Changing a nanobody against an Alistipes TonB domain

A lone cysteine, set in a strand between a phenylalanine and an isoleucine, marks the site on this target, a TonB C-terminal domain-containing protein from Alistipes. The binder is a nanobody. All structures and binding effects described here are computed, and none has been measured.

Target: MKEDLPFVSAETLPRFQGQDLNGFRKWVQERIAPSKIVPGSGIPGRVVVSFVIDTTGRLTQIRILQSPDRSLSDEVVRVLKQSPRWEPGRQFDRKVPVKFCIPVDFRQRQQPTKQDRNRD

Starting nanobody: EVQLVESGGGLVQAGESLRLSCAASGSIDIILLMGWYRQPPGKQREGVAAINFDDSTTYAESVKGRFAISKANAKNTVYLQMNSLRPEDTAVYYCKVVTFLGRYWGQGTQVTVSS

Co-folded model of the target and the binder:
């Protein structure tokens, strides 16, 4: 097993409460404080954050990759720290840490339909 | 929709180099991974190299030390520098881009290495 370098694409990705990464993103979006959410199409408030799901399923190593404002990225960190444990990722039947990156939006969005094009 | 435009393929002699490019455009959200796959004549498509959002890279064993992957984030473009080419590197090379919303393939570019 390679040392603690997380995988970005493991054979079996971590699952969040039986859901994929977009399910987790939605869980995060639900927990953003209402005072931070901007109605309509408009004012940008996108934080991009990376984290690792470790071999025990804990969300660790939170890093802000992009943020328009510290109060928004602090809010993202607060919510990520509330994550329950995930099902860990696996490579060749070994649990492996997996690194993810998600966008968190601070405006209302229509539900994406593009999951249906996720074929490889 | 995401469109991928590949370039840089061609015919070269063994030992020479080529550089492939793949530019992603369209409705791009977060790019998680960009990479190159190839399909040799009469064989299955196989992974060649990939670069992740954090700039970490992976390579197939057969190309380590000869090929180098890189990207220009501002251009949503991935490059494959292919050095010391061998006849067994002959294949159609495909760009792959993985975004948060989907996975996309290029149309392929032919690389032919003559002995």

Residues are numbered sequentially along each chain, without antibody numbering. Changes are always in the nanobody, mostly in its binding loops, CDR1 to CDR3. Each mutant is made from and compared with the current lead, the best design so far. At first that is the starting nanobody, which the model cannot place reliably on the target.

1. What does F53I, trading a CDR2 aromatic ring for a branched aliphatic side chain, do? Prediction: The mutant is less likely to bind, by the model. Neither version has a dependable pose, so contacts cannot explain the drop.

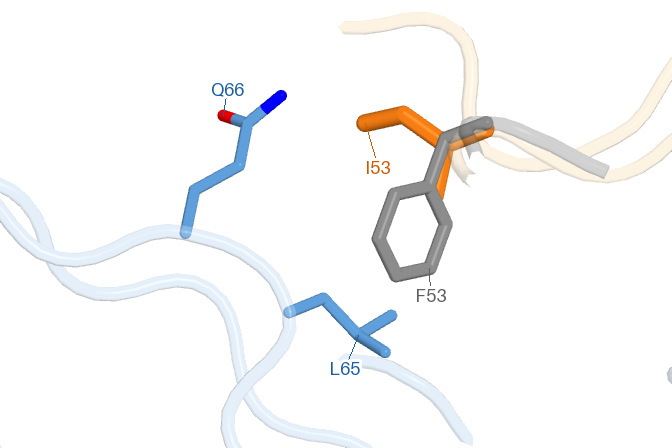
F53I near target L65 and Q66, with the old binder laid onto the new pose; in close-ups the old side chain is gray, the new one orange and target residues blue. Here and below, any dashes link polar atoms that lie close in one sampled model; only those that persist from model to model count as bonds in the text.

2. How does a small polar residue, F53S, fare there? Prediction: Binding is less likely, and the pose remains uncertain. Both replacements remove the ring, which suggests that it is useful. F53 stays.

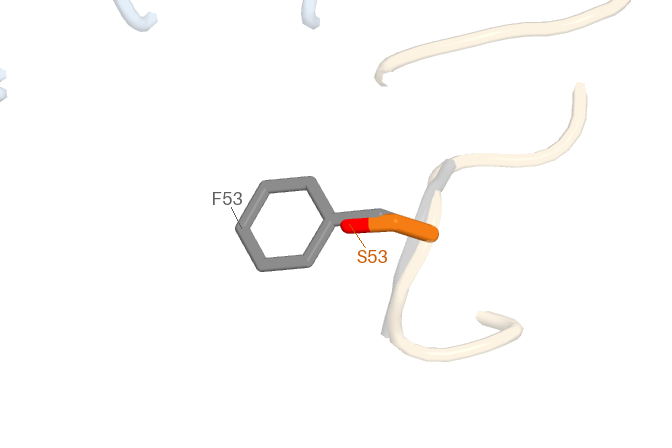
F53S, with the old binder laid onto the new pose and no target residue close enough to draw.

3. What happens when I30V shortens a CDR1 side chain by one carbon? Prediction: The model rates the mutant less likely to bind. Lost hydrophobic surface could be the cause, but there is no trustworthy pose to check.

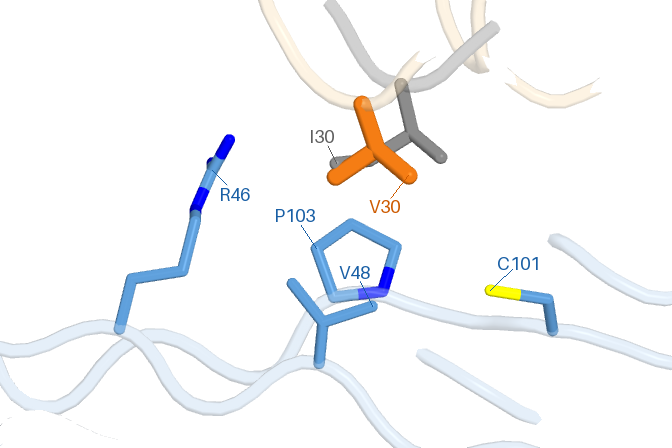
I30V with target R46, V48, C101 and P103.

4. What comes of G102S, which gives a CDR3 glycine a small side chain? Prediction: Binding is about as likely as before. The nanobody still has no clear placement, and the current lead keeps its glycine.

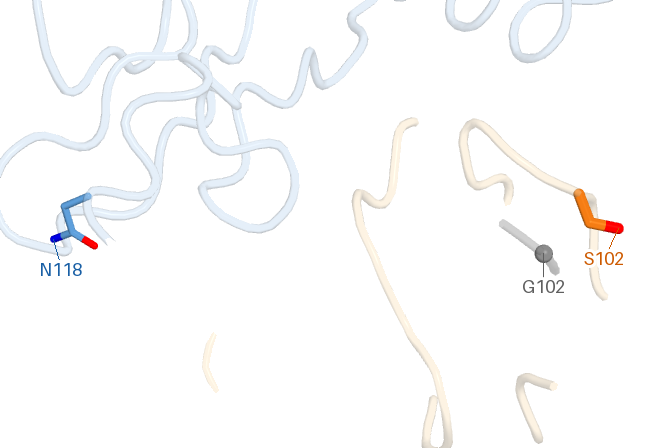
G102S with target N118.

5. What if D29E lengthens a CDR1 acid while F100E replaces a CDR3 ring with a negative charge? Prediction: The pair is less likely to bind, by the model. The pose stays unresolved, and neither change can be blamed separately.

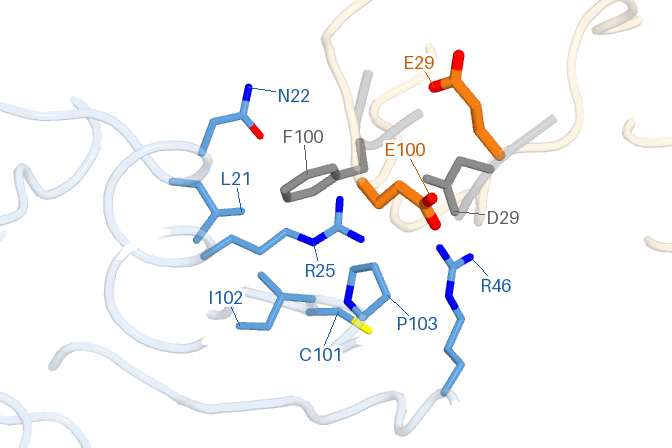
F100E and D29E with target L21, N22, R25, R46 and P103.

6. How does D29F, exchanging that CDR1 acid for an aromatic ring, compare? Prediction: The mutant is less likely to bind. The charge may matter, although no reliable contacts are available to show it.

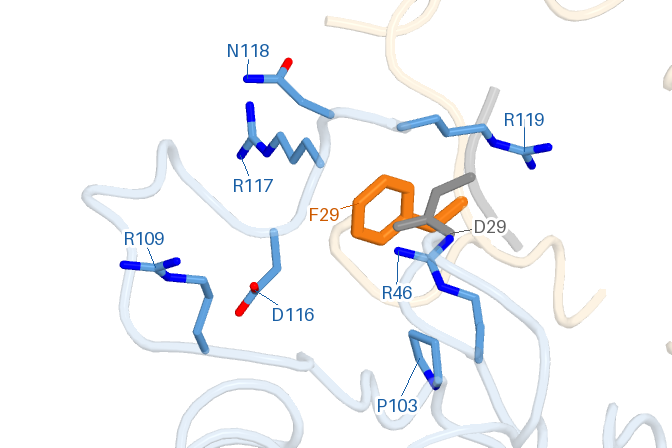
D29F with target R46, P103, R109 and D116 to R119.

7. What follows from pairing F100E with Y104F, which removes a hydroxyl from CDR3? Prediction: The modelled likelihood of binding falls, with the pose still uncertain. Both mutants carrying E100 have lost ground, but each has a second change.

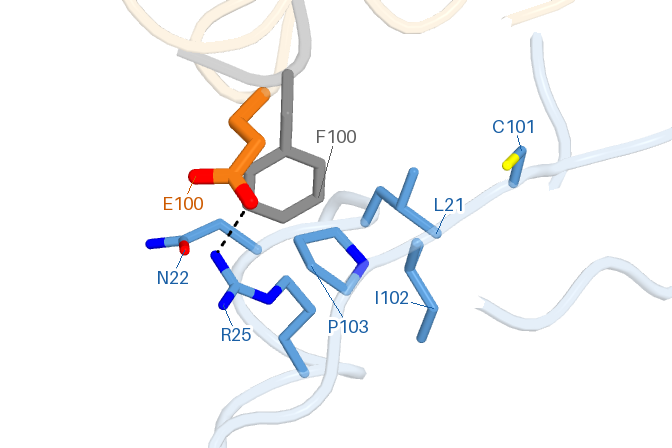
F100E with target L21, N22, R25 and P103.

8. What about two aliphatic residues, S27V in CDR1 and F100L in CDR3? Prediction: This combination is less likely to bind. Leucine keeps position 100 hydrophobic, but without a settled pose or separate mutants the cause is open.

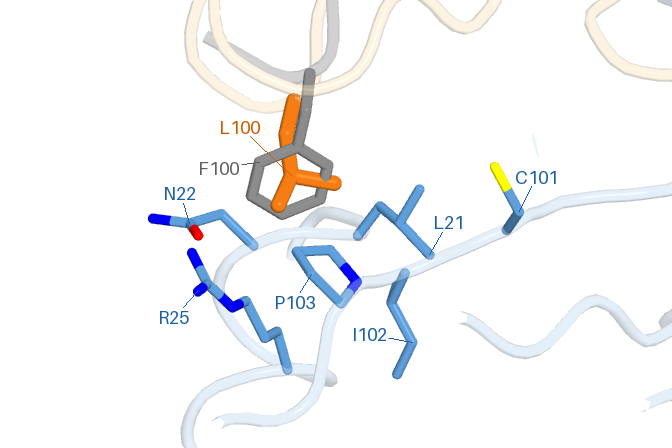
F100L with target L21, N22, R25 and P103.

9. How does the model treat D29W with F100T, adding a large ring to CDR1 and taking one from CDR3? Prediction: It finds binding less likely. No dependable contacts explain the result, and the starting nanobody remains the current lead.

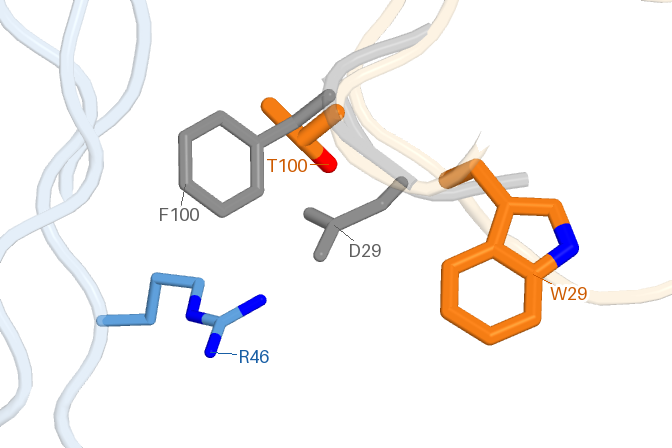
F100T and D29W with target R46, the old binder laid onto the new pose.

10. What does F100Y, adding a hydroxyl to the CDR3 ring, do? Prediction: The mutant is more likely to bind, by the model, and becomes the current lead. A defined pose emerges, with Y100 resting against the target's helical L21, N22 and R25 and its strand residue P103. Tyrosine plausibly suits this mixed patch by offering a ring to the leucine and proline and a polar tip to the surroundings.

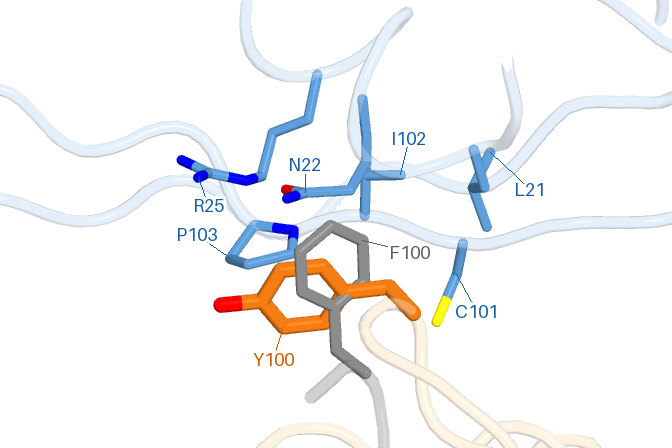
F100Y with target L21, N22, R25 and P103.

11. What happens when S56E puts an acid in CDR2? Prediction: Binding becomes far more likely, and the change is carried forward. S56 only grazes target L5, whereas E56 forms a salt bridge with target K99. The pose shifts, and the nanobody's D54 gains a salt bridge with target R63. The large gain probably reflects both acids meeting this positively charged part of the sheet.

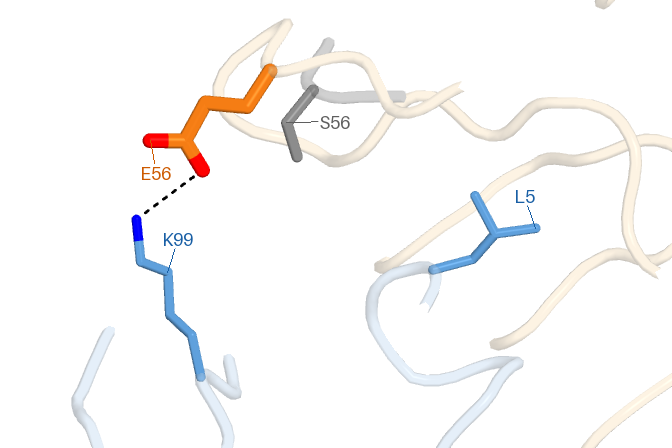
S56E with target L5 and K99.

12. How does the current lead respond to D29W with Y100L? Prediction: The mutant is far less likely to bind, by the model. In the current lead, D29 forms a salt bridge with target R46, while Y100 lies on its patch and makes a backbone-to-backbone hydrogen bond with target N22. The mutant has no reliable pose. Losing the acid, the tyrosine or both could be responsible.

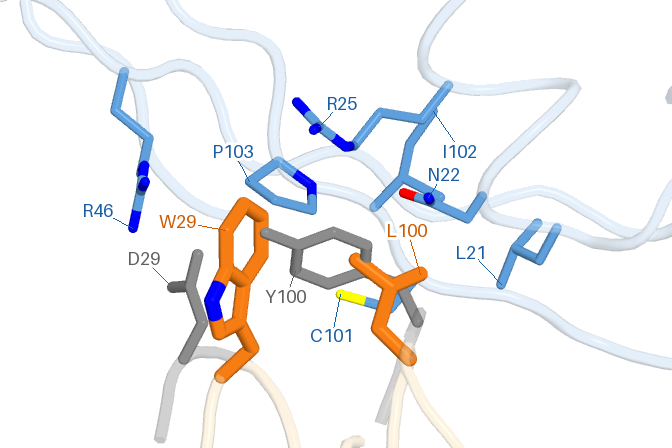
Y100L and D29W with target L21, N22, R25, R46 and P103.

13. What does Y100H, a smaller polar ring in CDR3, bring? Prediction: A lower likelihood of binding. The pose shifts, and histidine keeps target L21 and P103 but loses N22 and R25, including the backbone hydrogen bond. Since phenylalanine also trails tyrosine, the patch seems to favor both a full-sized ring and a polar tip.

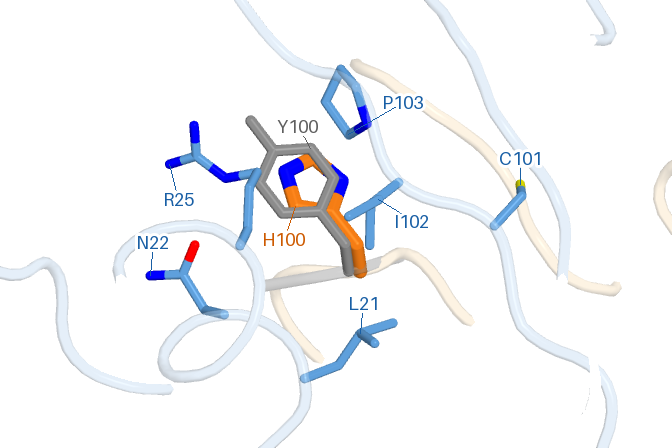
Y100H with target L21, N22, R25 and P103.

14. What if L32A trims a CDR1 side chain to a methyl group? Prediction: The model makes binding far less likely. L32 nestles against target F100 and C101, while alanine merely brushes C101. It is probably too short to engage this strand.

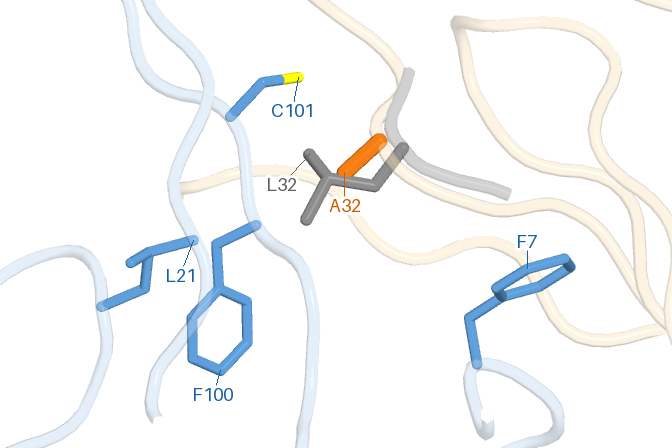
L32A with target F7, L21, F100 and C101.

15. How do L32N in CDR1 and T58S in CDR2 fare together? Prediction: The mutant is more likely to bind and becomes the current lead, with both changes. N32 gives up leucine's contact with target F100, but stays against C101 and hydrogen-bonds to its backbone. S58 loses threonine's contacts with target L5 and P6, and the pose shifts. An amide suits exposed strand backbone, so the new bond may explain the gain, but neither change is tested alone.

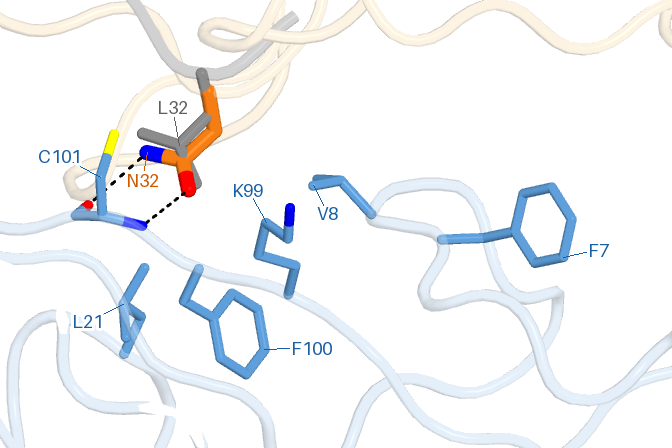
L32N with target F7, V8, K99, F100 and C101.

16. What is the effect of E56A, removing an acid from CDR2? Prediction: Binding is far less likely, by the model. The salt bridge with target K99 disappears, alanine makes no lasting contact, and the nanobody adopts a different pose. With serine also well behind glutamate, this charge pair appears to anchor the loop.

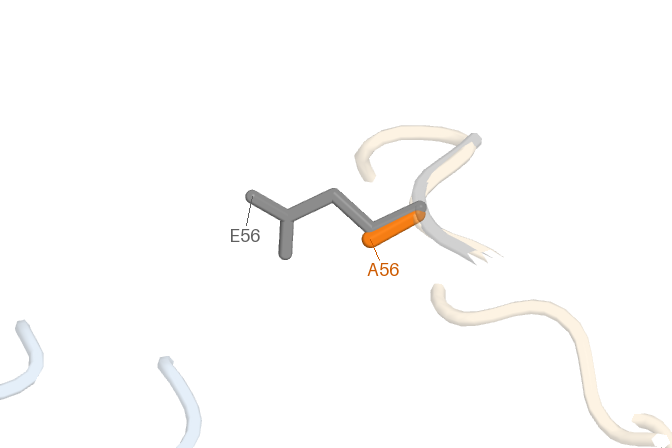
E56A, with the old binder laid onto the new pose and no target residue close enough to draw.

17. How does N32F, an aromatic ring in place of the CDR1 amide, compare? Prediction: The mutant is less likely to bind. Phenylalanine leans on target L21 and F100 but loses both the contact and the hydrogen bond with C101. Together with the leucine and alanine results, this suggests that close engagement of C101 counts for more than bulk.

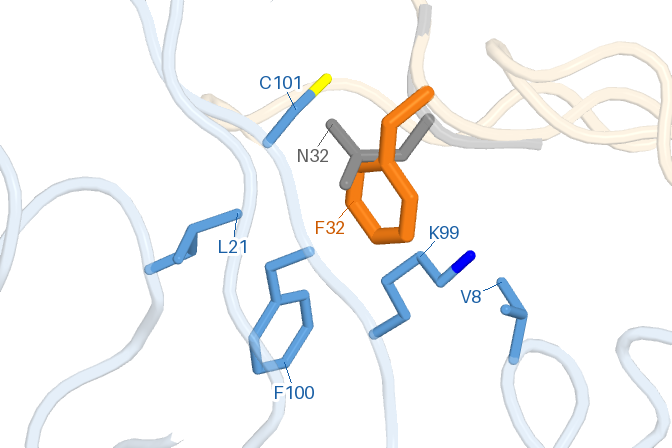
N32F with target L21, F100 and C101.

18. What does D29L, a hydrophobic residue about the size of the CDR1 acid, do? Prediction: It leaves the nanobody far less likely to bind. The salt bridge with target R46 is lost, leucine finds no steady partner, and the pose is different. Charge probably matters here, and perhaps length too, since the earlier mutant with E29 also fell, though it carried a second change.

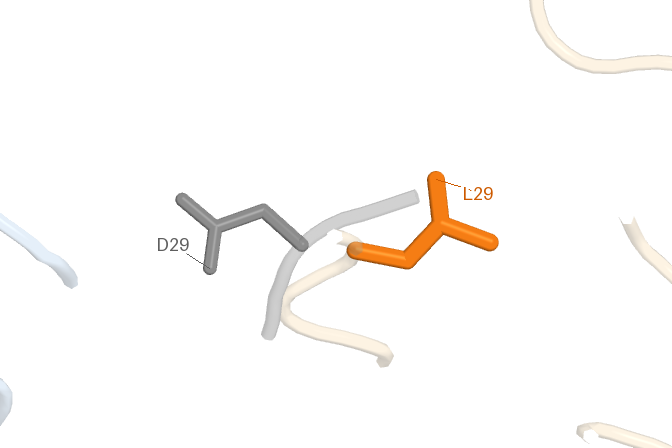
D29L, with the old binder laid onto the new pose and no target residue close enough to draw.

The best design overall is mutant 15, carrying L32N, S56E, T58S and F100Y. By the model, it is far more likely to bind than the starting nanobody, and its interface is predicted with confidence.

Final nanobody: EVQLVESGGGLVQAGESLRLSCAASGSIDIINLMGWYRQPPGKQREGVAAINFDDETSYAESVKGRFAISKANAKNTVYLQMNSLRPEDTAVYYCKVVTYLGRYWGQGTQVTVSS

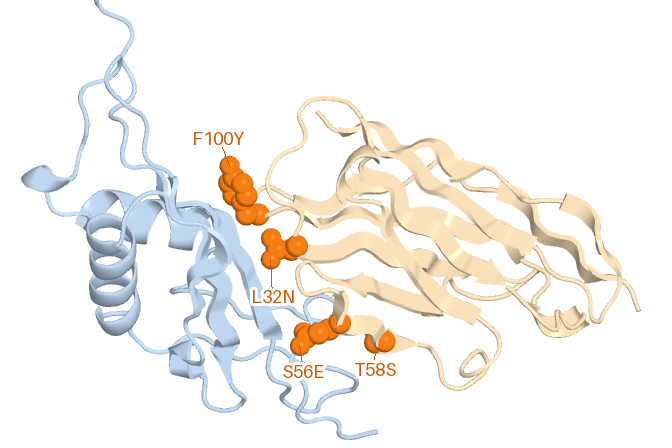
The whole final complex, with the target pale blue, the binder pale orange and side chains that differ from the start as orange spheres.

What does this target want from a binder? The predictions favor acids facing its basic strand residues: nanobody D29 with target R46, E56 with K99, and D54 with both R63 and K99. They also favor tyrosine at nanobody position 100, spanning target L21, N22, R25 and P103. At position 32 they favor a medium-sized side chain against target C101. The best design uses asparagine to bond with that backbone, although its benefit is not separated from T58S.

Hydrophobic contacts fill out the modelled interface. Nanobody F53 covers target S50, L65, K99, F100 and C101, and I30 meets target V48 and P103. The replacements tried at both positions lower predicted binding, albeit before any pose is reliable. Nanobody L33 touches target V8 and S9, N52 touches V8, and L101 touches N22, but these three are untested.

The predictions argue against removing the charge at nanobody position 29 or 56, putting alanine or phenylalanine at 32, shrinking I30 or F53, or replacing Y100 with histidine or phenylalanine.